The target was a MafI family immunity protein from Actinomycetes.

Target sequence: MGEEVDFRQAQADILALLNESPITSGDVRADVRELVQVGELGLAFDTLCSWIFEDSLAISRHFYERLKVLGDELEEKAAVNRLDELIVE

Starting nanobody, numbered sequentially along the chain: QVQLVESGGGLVQAGGSLRLSCAASGIEFRFYDMAWYRQDPGKQRALVARITVLSRTKYDDSVKGRFTISRDNAKNTVHLQMNSLKPEDTAVYYCNAKKYGSRYEYWGQGTQVTVSS

Predicted structure:
């Protein structure tokens, strides 16, 4: 059976993760939203994860696990896997 | 290993044309904004042209209408078509890759462009 990403659900999931994320830069948040709007979901997700990593922003295990699920669906596993060192309980 | 390799530079008479190419490896090219910068001796690098991940372009005013930047995501290349060259276009030209939404940035080794009168 083929796997198909639910495009609308993935859009909503990225925006929810962005909203709940520790990212405070308005410019970065606007960039991610624009990429979601134009349908570049892989790039939007990678951008979200890259900023969390580059600024060493703390995330909860629950947030990380949500990233893992979406990263698997979008084939962006590497972007998420490196964030495990940022988990705080 | 990330590499950006420029080619296509050289010596050309004023009014002539050159096409610079930059081949990228070791990155997922479609995620990178690509640019050409120039460097004059003793000066900082200056933006000449940029093409974003969505293929939107920006040009320095001095080259608008004469230079065209383009990208080929299938071949992992960015090009700079340089027409109506002037002696003041003489510089070392560098390929630049900046990951969209990120601080990751890479530079090529540069290629010399020399425009004679």
């Amino acid at each position: 059976m083929g796997e198909e990403v639910d495009f609308r659900q993935a859009q909503a999931d990225i925006l929810a993760l962005l909203n709940e994320s520790p990212i405070t830069s308005g410019d970065v948040r606007a960039d991610v939203r624009e990429l979601v709007q134009v349908g570049e979901l892989g790039l939007a997700f990678d951008t979200l994860c890259s900023w969390i990593f580059e600024d060493s922003l703390a995330i909860s295990r629950h947030f990380y696990e949500r990233l893992k699920v979406l990263g698997d669906e979008l084939e962006e596993k590497a972007a998420v896997n490196r964030l495990d060192e940022l988990i705080v309980e | 290993q990330v590499q950006l390799v420029e080619s296509g530079g050289g010596l050309v008479q004023a009014g002539g044309s050159l096409r610079l190419s930059c081949a990228a490896s070791g990155i997922e090219f479609r995620f990178y904004d690509m640019a050409w910068y120039r460097q004059d001796p003793g000066k900082q690098r200056a933006l000449v042209a940029r093409i974003t991940v969505l293929s939107r372009t920006k040009y320095d005013d001095s080259v608008k209408g004469r230079f065209t930047i383009s990208r080929d995501n299938a071949k992992n290349t960015v090009h700079l078509q340089m027409n109506s060259l002037k002696p003041e276009d003489t510089a070392v030209y560098y390929c630049n890759a900046k990951k969209y939404g990120s601080r990751y940035e890479y530079w090529g080794q540069g290629t010399q462009v020399t425009v004679s009168s």

Every structure and binding effect described here was predicted by computer rather than measured.

## Round 1: Y100H and Y104G

Y100H and Y104G, both in CDR3, had essentially no effect on predicted binding, so the starting design remained the template. Y100 had rested against target D31 and L35, whereas the smaller histidine left L35 and added a hydrogen bond to D31. Glycine gave up Y104's packing on target E54, and binder R103 lost its backbone hydrogen bond there, but binder S102 now packed against that glutamate. The gains and losses may have cancelled.

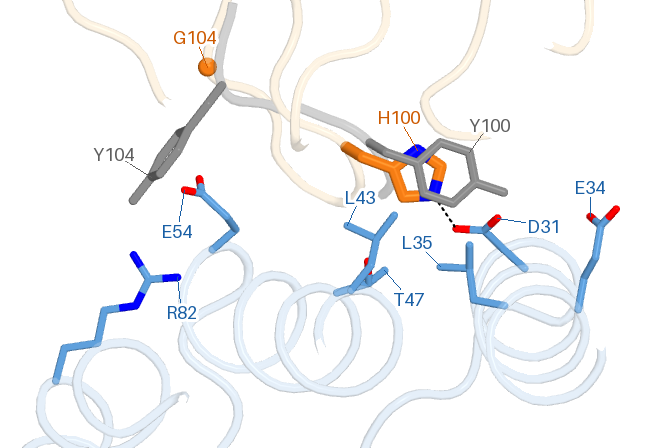
Y100H and Y104G near target D31, L35 and E54, with old side chains in gray, new ones in orange and target residues in blue. Here and below, any dashes link polar atoms that lie close in one sampled model; the discussion ignores those that don't recur across predictions.

## Round 2: V53D and Y100Q

The V53D and Y100Q variant showed a large loss of predicted affinity. In the template, V53 in CDR2 touched target L43, and Y100 lay on target D31 and L35. The variant could not be placed reliably, leaving its contacts unknown. Putting a carboxylate against a leucine on an acidic surface was plausibly costly, though the glutamine may also have contributed.

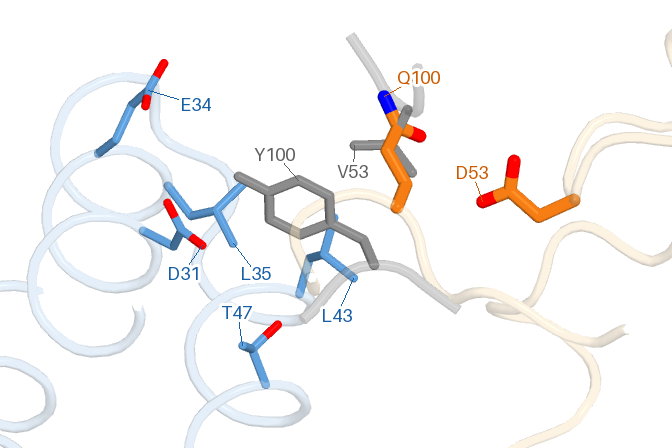
V53D and Y100Q with target D31, L35 and L43.

## Round 3: F31K and Y100H

Compared with the template, F31K with Y100H came out better in the predictions. In CDR1, F31 had packed against target L43, D46 and E76. Lysine kept the L43 and D46 packing and formed salt bridges with both acids, a reasonable fit for a hydrocarbon stem ending in a positive charge. H100 again hydrogen-bonded to target D31. The salt bridges offered an attractive explanation, but neither substitution was tested alone. Both entered the template.

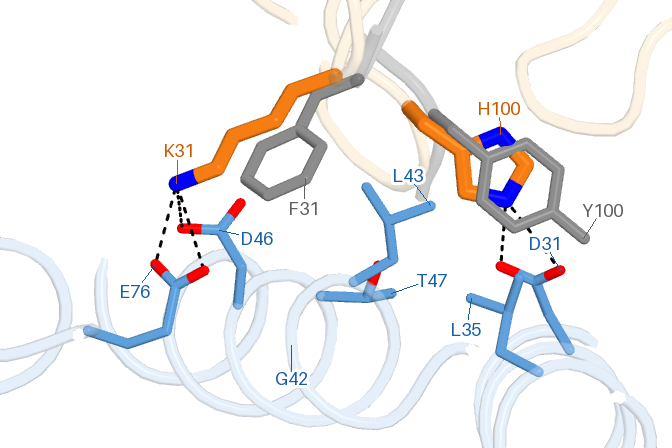
F31K and Y100H among target D31, L43, D46 and E76.

## Round 4: L54R and R56N

Judged against the new template, L54R and R56N conferred greatly diminished predicted binding. These CDR2 positions had gripped one target helix, L54 against L35 and V38, and R56 through a salt bridge to E34. No dependable pose emerged for the variant. Adding charge at a hydrophobic patch while removing it beside an acid probably suited neither site.

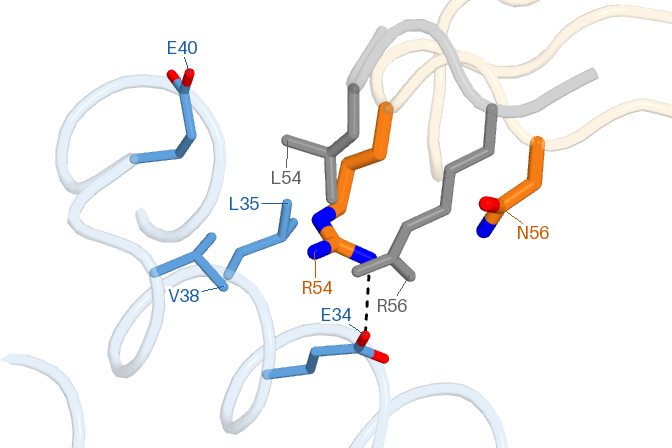
L54R and R56N beside target E34, L35 and V38.

## Round 5: L54N and R103S

Modeling suggested that L54N with R103S loosened binding severely. L54 had covered target L35 and V38, while R103 in CDR3 had lain on target W51, formed salt bridges with E54 and D55, and made a backbone hydrogen bond to E54. The variant's position was uncertain, but two small polar residues seemed poor replacements for that much packing surface.

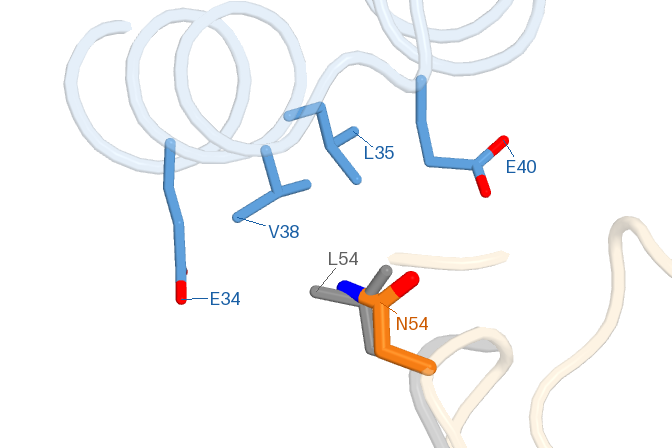
L54N near target L35 and V38, with the variant overlaid on the template's pose.

## Round 6: K31L and R103L

K31L and R103L sharply weakened predicted binding, and the model gave no trustworthy arrangement of the complex. K31 had paired with target D46 and E76, and R103 with target E54 and D55. Leucine could offer packing but no salt bridge, so losing charge pairing in two loops at once was a plausible cause.

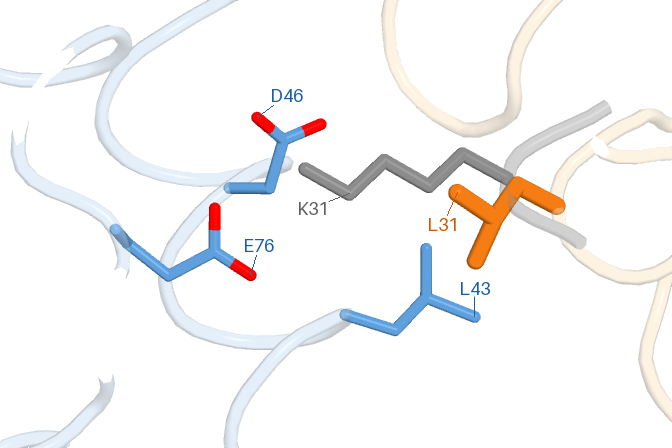
K31L with target L43, D46 and E76.

## Round 7: K31R and G101A

The variant carrying K31R and G101A lost predicted affinity. Arginine reproduced lysine's packing and its salt bridges to target D46 and E76. In CDR3, alanine only grazed the target around D31, T47 and W51, much as glycine had. Elsewhere, binder R30 lost its salt bridge to target E76, and binder L54 gained contact with target E34. These shifts did not clearly explain the result.

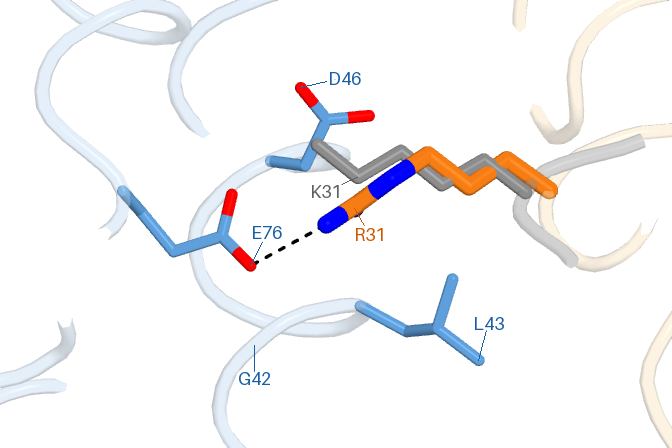
K31R beside target G42, L43, D46 and E76.

## Round 8: K31R and R103N

Against the template, K31R with R103N was computed to be far worse. R31 retained both salt bridges but no longer packed on target D46. N103 hydrogen-bonded to target E54, yet lacked arginine's salt bridges and its contact with target W51.

Other binder residues shifted too: R30 switched from target E76 to E40, L54 picked up target E34, H100 stopped packing on target D31, and S102 lost its hydrogen bond to target E54. Since round 7 shared K31R, the steeper drop hinted that asparagine was too short for position 103.

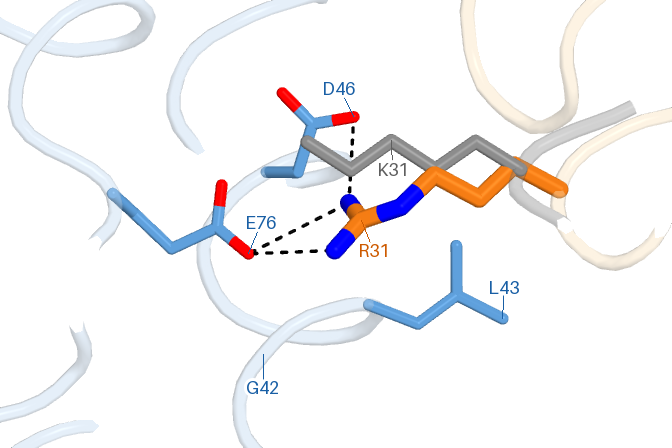
K31R facing target L43, D46 and E76.

## Round 9: L54I and S102Y

Relative to the template, L54I and S102Y conferred diminished binding in the model. Isoleucine, which branches closer to the backbone, touched target E34 instead of leucine's partners L35 and V38. In CDR3, tyrosine exchanged serine's hydrogen bond to target E54 for packing on W51. The new contacts apparently did not repay the old ones.

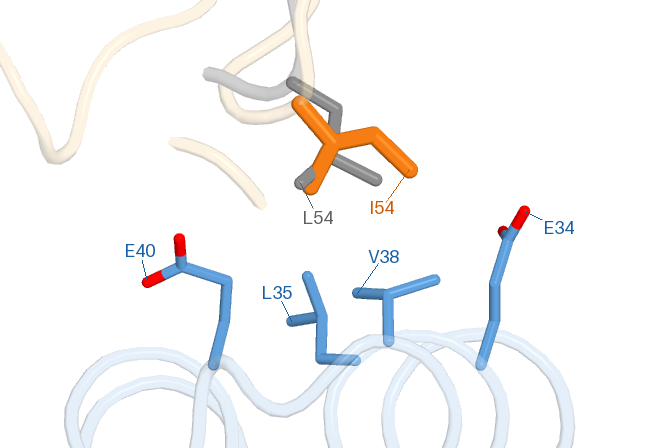
L54I alongside target E34, L35 and V38.

## Round 10: K31V and K99Q

The modeling indicated that K31V with K99Q made binding much looser. Both lysines had formed salt bridges with target D46. K31 also reached target E76, while K99 in CDR3 hydrogen-bonded to target S50. The variant had no convincing pose. Any relief from removing K99's charge near target R82 was probably outweighed by leaving D46 without either partner.

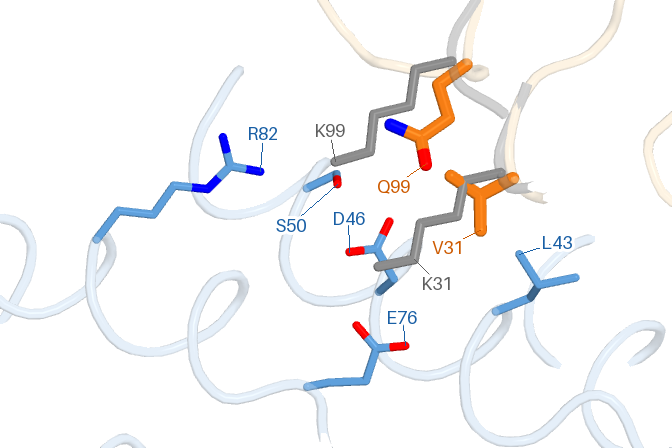
K31V and K99Q overlaid on the template's pose, near target D46, S50, E76 and R82.

## Round 11: R30F and G101Y

R30F and G101Y weakened predicted binding. In CDR1, phenylalanine traded R30's salt bridge with target E76 for packing on L43. Where G101 had only skimmed the surface, tyrosine lay against target V28, D31, T47 and W51 and hydrogen-bonded to D31.

However, binder L54 lost target V38, binder H100 stopped packing on target D31, and binder R103 lost its salt bridge to target D55. The bulky ring may have made its contacts by displacing its neighbors.

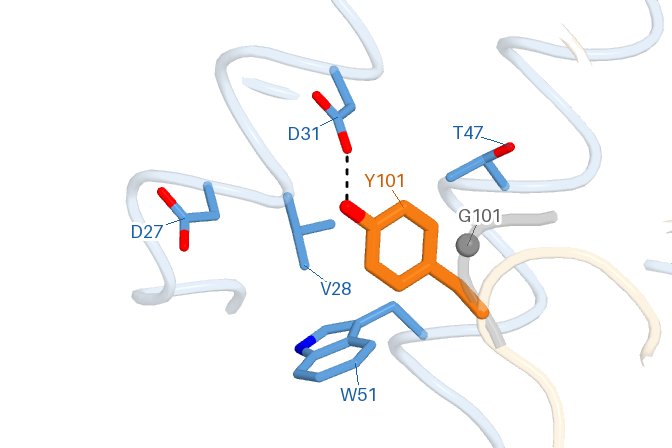
G101Y among target V28, D31, T47 and W51.

## Round 12: S102G and R103Y

The S102G and R103Y variant gained predicted affinity and became the template. Glycine surrendered serine's hydrogen bond to target E54 and made only glancing contact. Y103 kept arginine's packing on target W51 and its backbone hydrogen bond to E54. In place of the salt bridges, it packed on E54 and hydrogen-bonded to D55.

Positive charge was thus dispensable here. A ring with a polar tip may have fitted better, perhaps helped by the flexible glycine next to it.

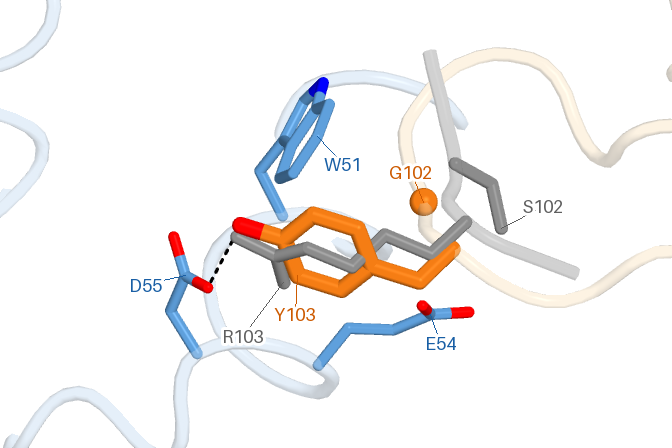
S102G and R103Y with target W51, E54 and D55.

## Round 13: R56Y and Y103L

Set against the updated template, R56Y with Y103L was predicted to be worse. Y56 replaced the salt bridge to target E34 with a hydrogen bond and packing. L103 still touched target W51 and E54, but the hydrogen bonds to E54 and D55 were gone. Weaker polar pairing at either site could have accounted for the decline.

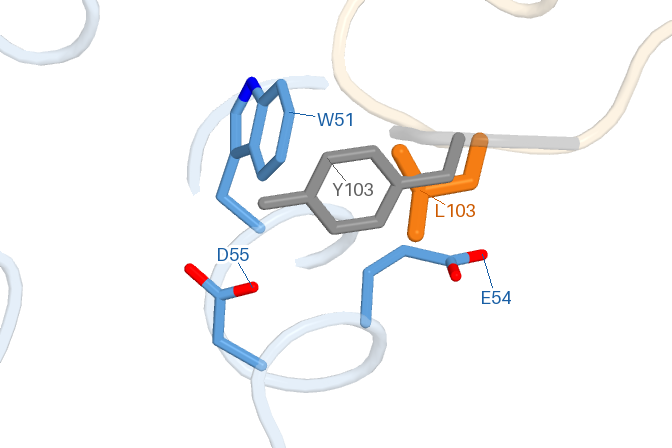
Y103L next to target W51, E54 and D55.

## Round 14: G102N and Y103G

Judged against the template, G102N and Y103G conferred much poorer computed binding. Asparagine made more contact than G102 had, packing on target S50 and E54 and hydrogen-bonding to S50. G103, however, merely brushed target E54, with nothing left on W51 or D55. As in round 8, a large drop accompanied the loss of W51 packing, suggesting that this position needed a substantial side chain.

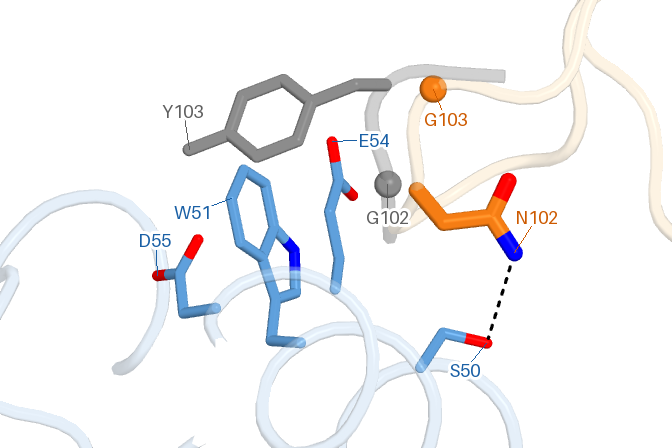
G102N and Y103G near target S50, W51, E54 and D55.

## Round 15: G102D and Y104R

The modeled complex suggested that G102D with Y104R greatly loosened binding. Where glycine had scarcely touched, aspartate pressed a negative charge against target E54. R104 lost tyrosine's packing on that residue and found no stable partner, and binder Y103 lost its backbone hydrogen bond there. Repulsion between the acids was a likely contributor, though it was not isolated.

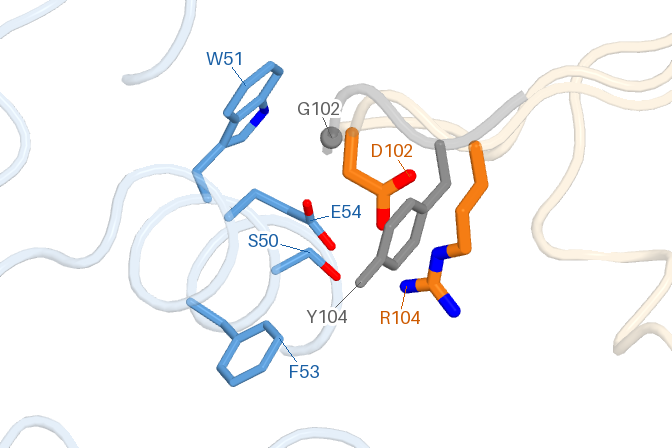
G102D and Y104R beside target S50, W51, F53 and E54.

## Round 16: R30H and Y104E

R30H and Y104E improved predicted binding, and both were kept. Histidine gave up the salt bridge to target E76 and only grazed L43. Glutamate lost tyrosine's packing on target E54 without gaining a lasting contact, and binder Y103's backbone hydrogen bond to E54 disappeared. The contacts did not explain the improvement.

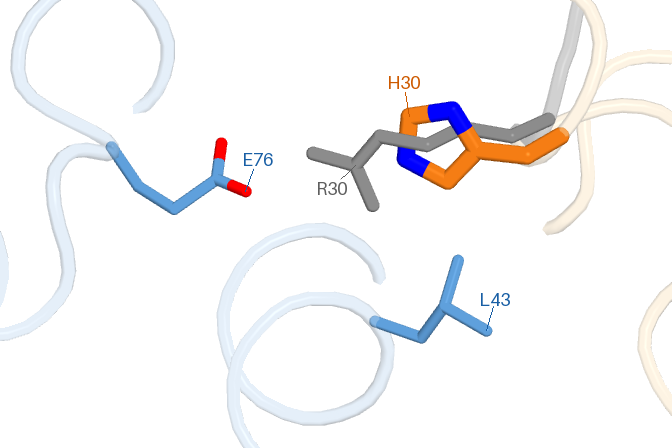
R30H with target L43 and E76.

## What the predictions favored

The best design came from round 16 and carried R30H, F31K, Y100H, S102G, R103Y and Y104E. It was predicted to bind far better than the starting nanobody, with a confidently modeled interface.

Final sequence: QVQLVESGGGLVQAGGSLRLSCAASGIEFHKYDMAWYRQDPGKQRALVARITVLSRTKYDDSVKGRFTISRDNAKNTVHLQMNSLKPEDTAVYYCNAKKHGGYEEYWGQGTQVTVSS

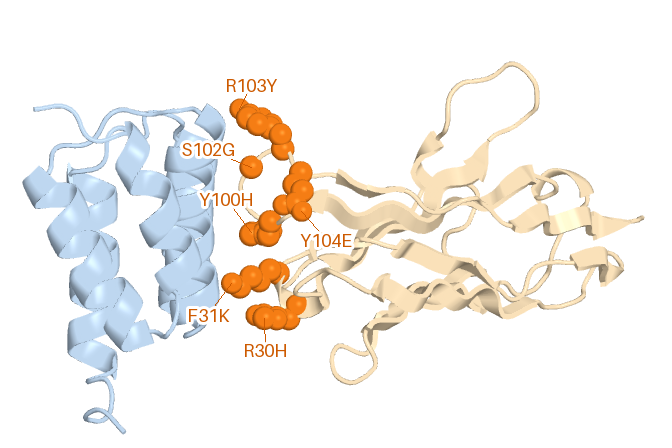
The whole final complex, with the target in pale blue, the binder in pale orange and side chains that differ from the start as orange spheres.

On this acidic, mostly helical surface, the predictions favored positive charge at specific binder positions: K31 between target D46 and E76, K99 at target D46 and S50, and R56 at target E34. They favored aliphatic side chains in CDR2, with V53 on target L43 and L54 on target L35 and V38. In CDR3 they favored rings able to both pack and hydrogen-bond, with H100 at target D31 and T47, and Y103 across target W51, E54 and D55. Glycines at 101 and 102 linked those rings, while binder positions 30 and 104 needed no firm target contact.

Because substitutions came in pairs, the warnings for individual positions remained inferences. The predictions disfavored variants that neutralized the binder's lysines or R56, made 53 or 54 polar or charged, enlarged 101, placed an acid at 102 beside target E54, or left 103 too small to cover target W51.